# An antibody Fv against an acidic helix–loop–helix surface

A surface rich in carboxylates poses a problem of compensation: a binder that displaces water from these groups must offer them new partners, while also fitting the nonpolar side chains between them. The target here, a protein annotated as "Membrane fusogenic activity", presented such a site across two helices and their connecting loop.

Target sequence: MDLHVIMRRVHNTFADNGGQDEIRNVVNRLQKACASLQADMKKLESSIDTHMDGQTHDAFIERIEQLEKKRRRIEEKITILKGTVN

Starting Fv: VH: EVQLVESGGGLVQPGRSLRLSCTASGFPLHYLPMSWVRQAPGKGLEWVAEINTEKNGGHTEYAESVKGRFTISRDDSKSIVYLQMNSLRTEDTALYYCTRVHRYRTRSSERPYRYMRVWGKGTTVTVSS VL: DIQMTQSPSSVSASVGDRVTITCRASQSISNYLNWYQQKPGKAPKLLIYAASSLYSGVPSRFSGSGSGTDFTLTISSLQPEDFASYFCQQDYSSPYTFGGGTKVEME

Backbone model:
Amino acid sequence: MDLHVIMRRVHNTFADNGGQDEIRNVVNRLQKACASLQADMKKLESSIDTHMDGQTHDAFIERIEQLEKKRRRIEEKITILKGTVN
Amino acid sequence: EVQLVESGGGLVQPGRSLRLSCTASGFPLHYLPMSWVRQAPGKGLEWVAEINTEKNGGHTEYAESVKGRFTISRDDSKSIVYLQMNSLRTEDTALYYCTRVHRYRTRSSERPYRYMRVWGKGTTVTVSS
Amino acid sequence: DIQMTQSPSSVSASVGDRVTITCRASQSISNYLNWYQQKPGKAPKLLIYAASSLYSGVPSRFSGSGSGTDFTLTISSLQPEDFASYFCQQDYSSPYTFGGGTKVEME
């Protein structure tokens, strides 16, 4: 078998698998970040039902809104990256 | 970027039905009560209906003027609140606002406070022959 | 049902004027009263909750007072952006009724 043919096979296999594996790893890390944000929002949600004044209550709601905004931005990135991998 | 967007308004004859939808974005819907408030042309605000969270029993409350005719509901998975309006009357003609209700209790009072903190732009319902 | 009687129904005023709006409940509602501002073509905005608590970001020229049945919203020095309609709302018990509104307009 020609050495040139062997080297091209190795290169094609590595380039295809390496690039897609890196993208999958990034997607996995972003998915874990989204799960962490959802857990934080759930904790804040349960705190709303405790006794607190109106401004403190609304501050918790505003924090949930900020976390949801971050989560949506991360979900958009996940969608883009998944489109590049199949 | 918290938004409430109402839809489903239109011109209908008395006795007919309409279903209003309110799509919520920028926040998870499920942990907050939601309400409908209407405003007849050139008139004041009228509270119409409110639905509590599923965690607090999903209870609904209505203004006397609409009780038995209107039904508020929520689909938290779709982030949508509905107002089913049956047996419409000309006096139901109004701009209908969807509102997000903030409800809280203080240590000095067990009766909850509430206010309509977030409002949509409204959808117009006109009931006319 | 708790009826909310708001007066006056309108007031003509100039920039710099002190404006006072009153709201009366048909029964005691303690301090369970909110004030909203509505500009033409816009949704209402919360100004004051719990009768006298100024919501964050609302200018300090707005103040609320009262408890029980009689409540007052005061604008200490009217600004051009304050020409609007104002509504009280009781949050003591369902149905959570609004007052009839007060239109503050340029004289």

Every effect on binding described here came from a computed score of a modelled interface, and neither structures nor outcomes were measured. Numbering is sequential along each chain and follows no antibody scheme. Binder residues are marked VH or VL, and the starting Fv served as the first lead.

## Around target Gln55 and Asp58

In the first round, histidine in place of VH Tyr115 was predicted to impair binding. This CDR-H3 tyrosine had lain against target Asp58 and hydrogen-bonded to it. The variant could not be placed reliably, but the shorter histidine may have failed to reach the carboxylate.

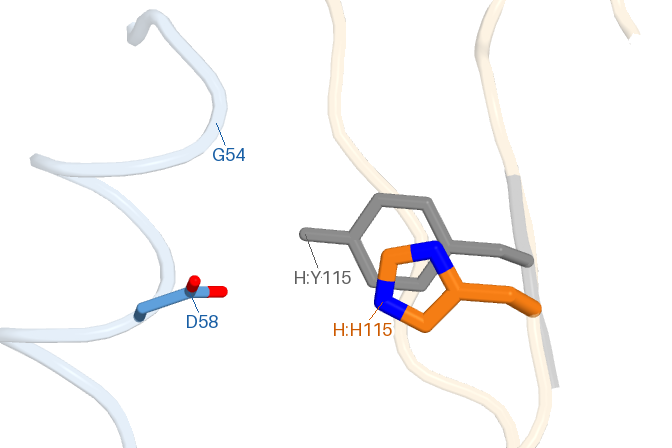
Histidine in place of VH Tyr115 near target Gly54 and Asp58, with the old side chain gray, the new one orange and target residues blue. Dashes in these pictures mark polar contacts in a single prediction; the text follows the consensus of the predictions, so the two can differ.

Threonine in place of VL Ser56 left predicted binding essentially unchanged and was not kept. The CDR-L2 serine had only grazed target Gln55, and threonine made no lasting contact, suggesting a peripheral position. Elsewhere, VH Thr106 gained a backbone hydrogen bond to target His51.

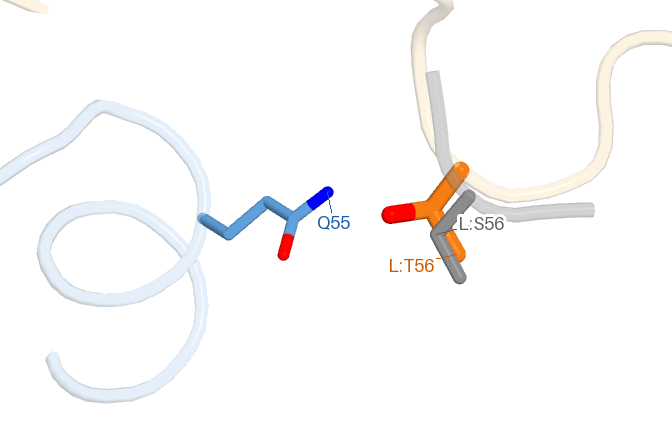
Threonine in place of VL Ser56, with target Gln55.

The third round combined methionine in place of VH Pro28, valine in place of VH Arg100, glycine in place of VH Arg117 and asparagine in place of VL Tyr49. It was inferior by the score. In the current lead, the proline rested on target Ile64 and Glu68, VH Arg100 paired with target Glu65, VH Arg117 brushed target Asp58, and the tyrosine hydrogen-bonded to target Gln55. Removing two positive charges near acidic residues was plausibly costly, but the binding mode was uncertain and no edit was isolated.

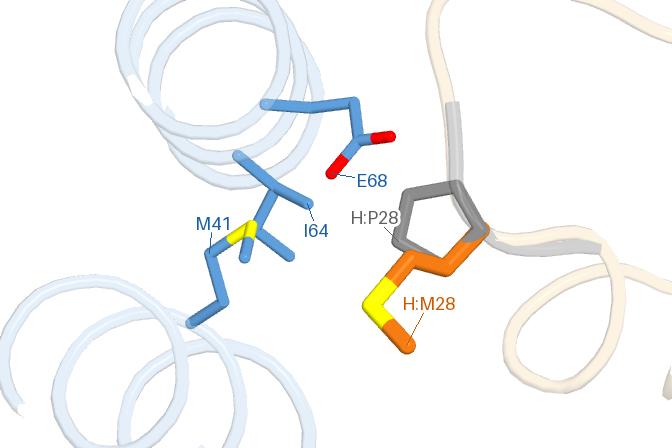
Methionine in place of VH Pro28, overlaid on the earlier design's pose, with target Met41, Ile64 and Glu68.

With phenylalanine in place of VH Tyr115, predicted binding was weaker. The edit preserved the ring but removed the hydroxyl that could bond to target Asp58. Although no dependable pose emerged, this suggested that ring packing alone was insufficient.

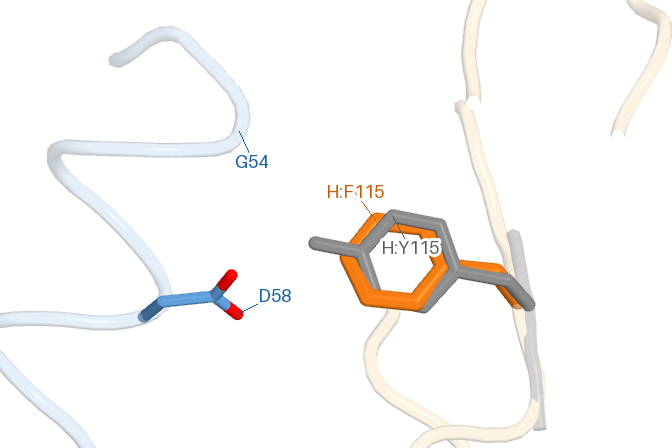
Phenylalanine in place of VH Tyr115, with target Gly54 and Asp58.

Valine in place of VH His102 was predicted to impair binding. This CDR-H3 histidine had contacted target His57, Asp58 and Ile61, forming a hydrogen bond to the aspartate. Valine is shorter and its side chain cannot make that bond, a likely explanation, though its placement remained unresolved.

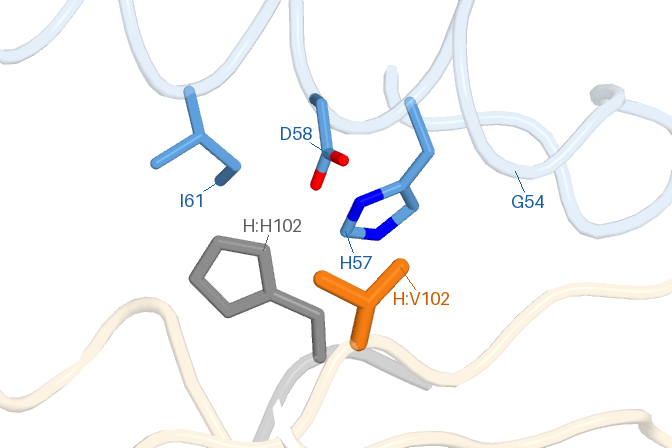
Valine in place of VH His102, with target Gly54, His57, Asp58 and Ile61.

Glutamine in place of VL Tyr55 was predicted to improve binding, and this variant became the current lead. The CDR-L2 tyrosine had packed against target Asp58 and hydrogen-bonded to it, whereas glutamine scarcely reached it. VL Tyr49 shifted its hydrogen bond to the backbone of target Gln55 and settled against target Gly54. Meanwhile, VL Leu54 lost its backbone bond to target Gln55, and VH His102 stopped packing against target Asp58. These contacts did not readily explain the gain.

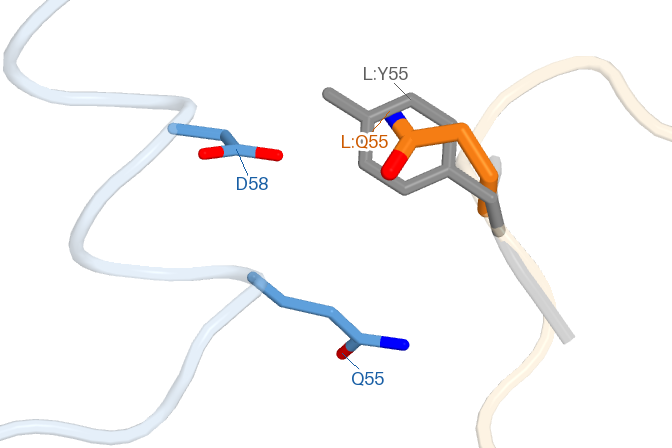
Glutamine in place of VL Tyr55, with target Gln55 and Asp58.

## CDR-H3 along the target loop

Tyrosine in place of VH Arg105 was inferior to the current lead by the score. Both residues made the same main-chain hydrogen bond with the backbone of target Met52, so the contacts left the difference unexplained.

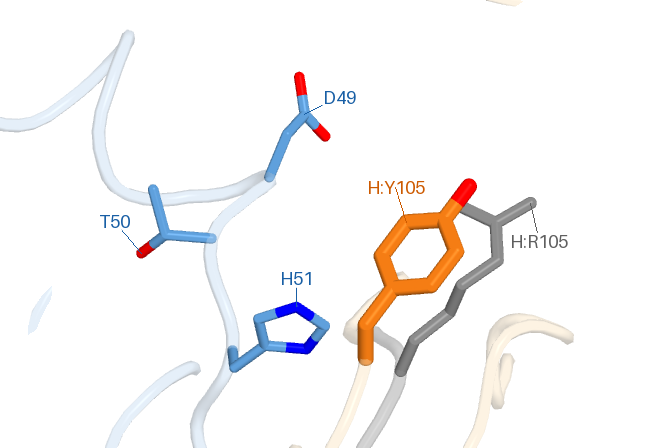
Tyrosine in place of VH Arg105, with target Asp49, Thr50 and His51.

The eighth round, confined to VH, put lysine in place of His30, serine in place of Thr106, aspartate in place of Arg111 and isoleucine in place of Pro112. Predicted binding was much weaker. The histidine had hydrogen-bonded to target Glu45, the threonine had skimmed the target loop, and the other two had made no steady contact. Without a reliable pose, a lost bond, added negative charge and altered CDR-H3 shape all remained possible causes.

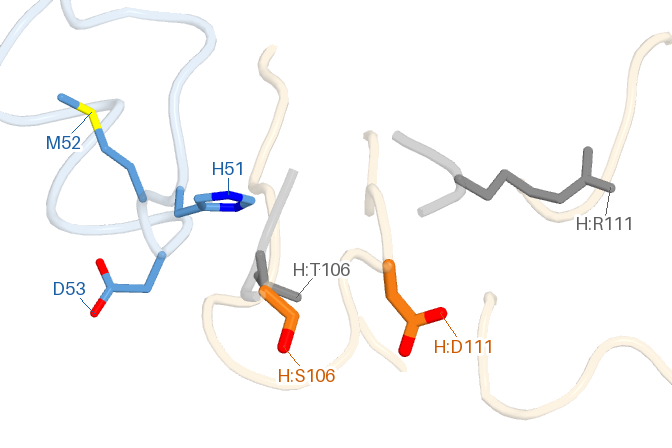
Serine in place of VH Thr106 and aspartate in place of VH Arg111, with target His51, Met52 and Asp53.

Phenylalanine in place of VH His102 was predicted to impair binding severely. The variant had no trustworthy pose, and its larger, nonpolar ring could not reproduce the hydrogen bond to target Asp58. Together with the valine result, this implied a need for histidine's polarity, its shape or both.

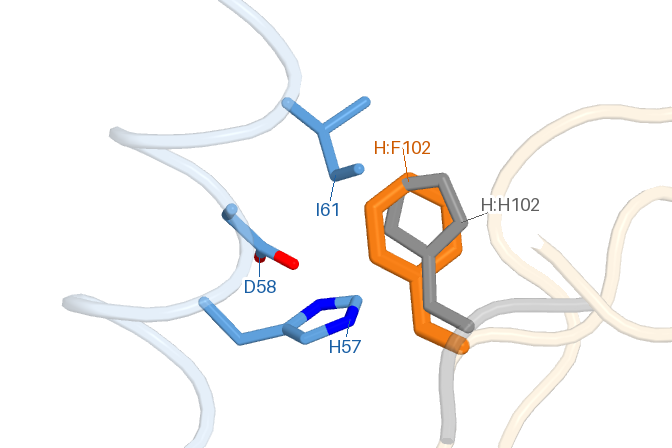
Phenylalanine in place of VH His102, with target His57, Asp58 and Ile61.

Next, VH received leucine in place of Arg100, lysine in place of Arg105, phenylalanine in place of Thr106 and glycine in place of Tyr115. The result was far inferior by the score and could not be positioned with confidence. The first and last edits removed partners of target Glu65 and Asp58, a plausible cost, but their effects were inseparable from the two changes beside target Met52.

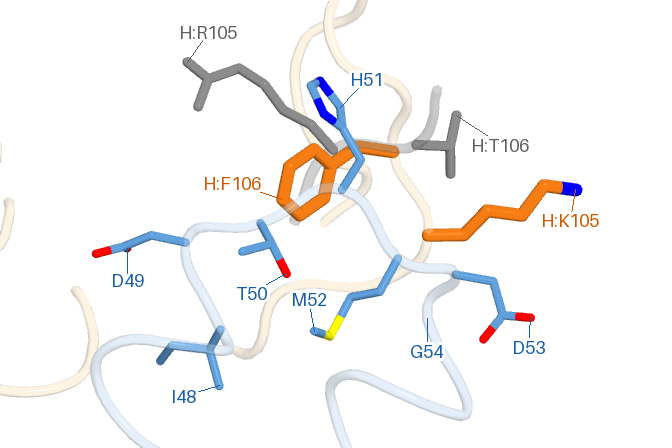
Lysine in place of VH Arg105 and phenylalanine in place of VH Thr106, overlaid on the earlier design's pose, with target Ile48 through Gly54.

## CDR-H1 across the helices

With isoleucine in place of VH Tyr31, the Fv was predicted to bind much more tightly and became the current lead. Tyrosine had touched target Glu45, Ile48 and Ile64, and isoleucine retained the first and last. A compact aliphatic group may have fitted this partly nonpolar patch better, although no new contact accounted for the gain.

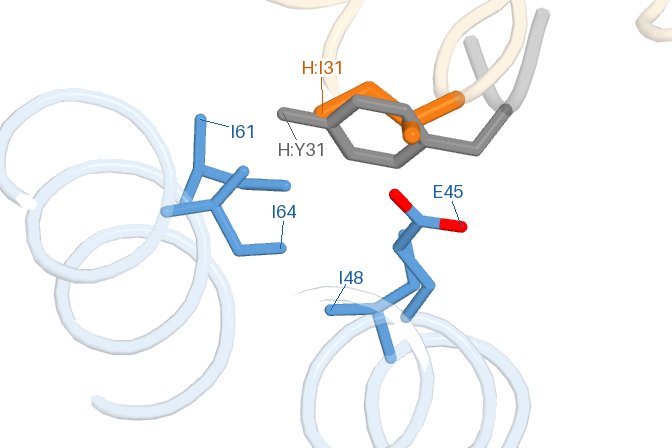
Isoleucine in place of VH Tyr31, with target Glu45, Ile48, Ile61 and Ile64.

The twelfth round put tyrosine in place of Ile31, serine in place of Lys55, aspartate in place of His102 and serine in place of Thr106, all in VH. Predicted binding was far weaker, and the pose was uncertain. Besides reversing the preceding edit, the set removed the salt bridge from VH Lys55 in CDR-H2 to target Asp49 and put an acid where histidine had bonded to target Asp58. Any of these could have contributed.

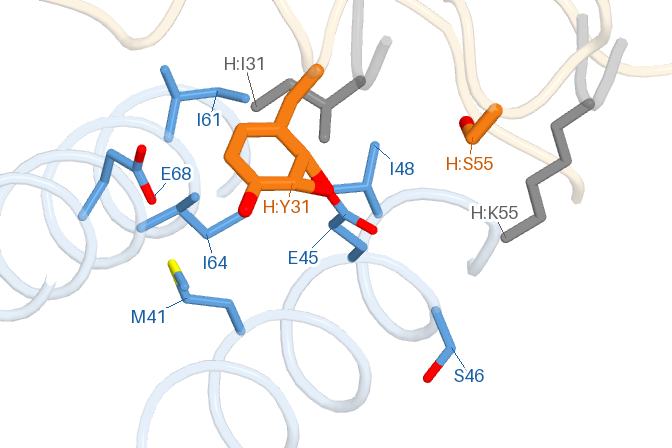
Tyrosine in place of VH Ile31 and serine in place of VH Lys55, with target residues including Glu45, Ile48 and Ile64.

## The CDR-H3 flanks and neighboring VL

Another VH round introduced lysine in place of Arg103, serine in place of Arg105, lysine in place of Tyr115 and histidine in place of Arg117. It was superior by the score, and all four edits entered the current lead. VH Lys103 and Ser105 preserved the backbone hydrogen bonds to target His57 and Met52, respectively. VH Lys115 took over a salt bridge to target Asp58 that VH Arg117 had made in the preceding lead, leaving VH His117 in marginal contact. VL Gln55 gained a hydrogen bond to the same aspartate, while target His51 exchanged its contacts with VH Glu110 for a bond to the VH Thr106 backbone. Lysine, a long, charged donor, may have supplied what histidine and phenylalanine had lacked at VH position 115, but no edit could be credited alone.

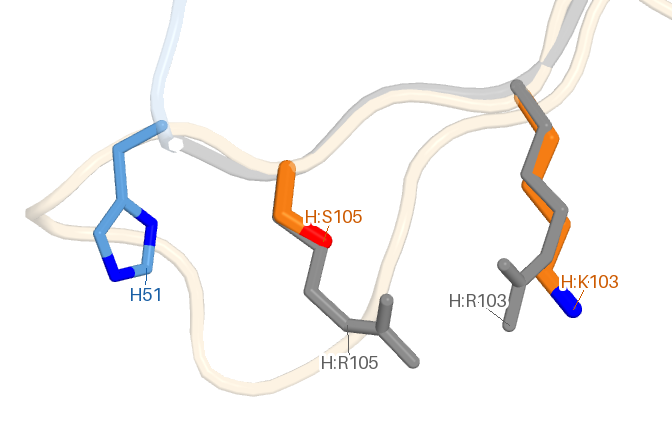
Serine in place of VH Arg105 and lysine in place of VH Arg103, with target His51.

Asparagine in place of VL Tyr49, now tested alone, was about equal by the score and was not retained. This framework position lost its contacts with target Gly54 and Gln55, and VL Gln55 lost its bond to target Asp58. Those interactions apparently contributed little in this background.

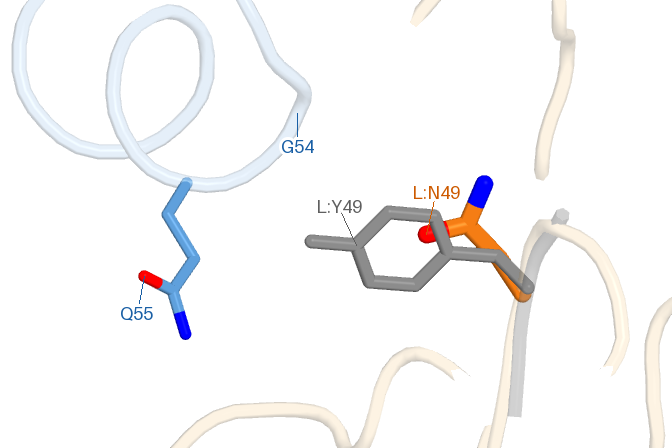
Asparagine in place of VL Tyr49, with target Gly54 and Gln55.

## CDR-H1 and the contacts near target His51

The fifteenth round combined asparagine in place of VH His30, leucine in place of VH Ile31, isoleucine in place of VH Thr106 and alanine in place of VL Gln55. The variant was predicted to bind more weakly. On the target, leucine additionally reached Ile48 and Ile61, and the new isoleucine met Asp53, but the replaced residues' hydrogen bonds to Glu45, His51 and Asp58 disappeared. VH Pro28 also lost contact with target Glu68. Added packing seemingly failed to repay these losses.

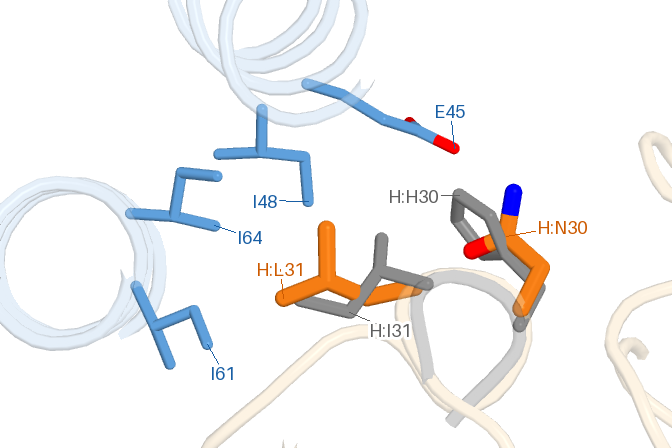
Leucine in place of VH Ile31 and asparagine in place of VH His30, with target Glu45, Ile48, Ile61 and Ile64.

In VH, lysine in place of Gly26, threonine in place of Phe27, tyrosine in place of Asn56 and histidine in place of Thr106 were together predicted to impair binding greatly. The lysine remained peripheral, while the new threonine and tyrosine turned glancing contacts into hydrogen bonds with target Glu65 and Asp49, and the histidine engaged target His51 and Asp53. However, VH Lys103 lost its bond to target His57, and VH Pro28 and Arg107 no longer rested on target Met41 and His51. The contacts did not explain so large a decline, though replacing glycine and phenylalanine may have strained CDR-H1.

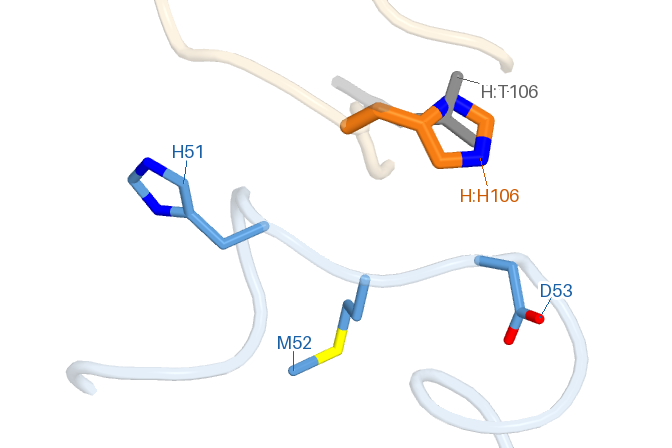
Histidine in place of VH Thr106, with target His51, Met52 and Asp53.

## The interface as a whole

The best design came from the thirteenth round and was far superior to the start by the score. It carried VH Ile31, Lys103, Ser105, Lys115 and His117 together with VL Gln55, and its interface was modelled with confidence.

Final Fv: VH: EVQLVESGGGLVQPGRSLRLSCTASGFPLHILPMSWVRQAPGKGLEWVAEINTEKNGGHTEYAESVKGRFTISRDDSKSIVYLQMNSLRTEDTALYYCTRVHKYSTRSSERPYRKMHVWGKGTTVTVSS VL: DIQMTQSPSSVSASVGDRVTITCRASQSISNYLNWYQQKPGKAPKLLIYAASSLQSGVPSRFSGSGSGTDFTLTISSLQPEDFASYFCQQDYSSPYTFGGGTKVEME

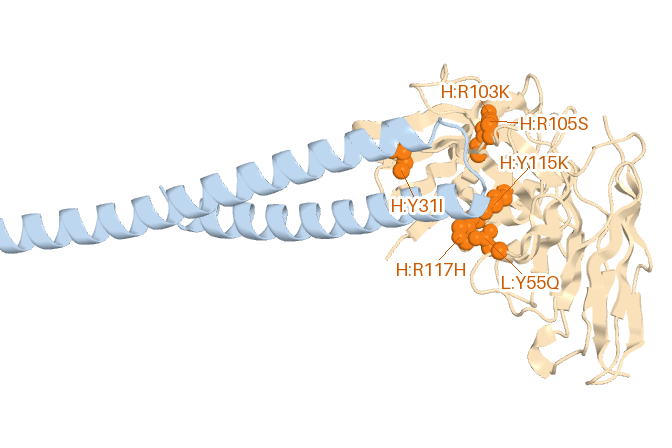
The final complex, with the target pale blue, the binder pale orange and side chains that differ from the start as orange spheres.

The predictions favored a VH-dominated interface that met the target's carboxylates with hydrogen-bond donors or positive charges. The evidence was clearest at target Asp58, which was best served by VH His102 and a long donor at VH position 115, either tyrosine or, with its accompanying edits, lysine. VH His30, Lys55 and Arg100 partnered target Glu45, Asp49 and Glu65, respectively, although none was tested alone.

Against the helices, the predictions preferred isoleucine to tyrosine at VH position 31, with VH Pro28 and Leu32 helping to cover target Ile64 and Ile61. VH positions 103, 105 and 106 bonded through their backbones, while VH Tyr104 lay on target Asp53, Gly54 and His57. In VL, glutamine was preferred to tyrosine at position 55, and positions 49 and 56 tolerated the single edits tried. The predictions argued against nonpolar residues at VH position 102, histidine or phenylalanine at VH position 115, tyrosine at VH position 105, and combinations that stripped the target's acidic groups of their partners.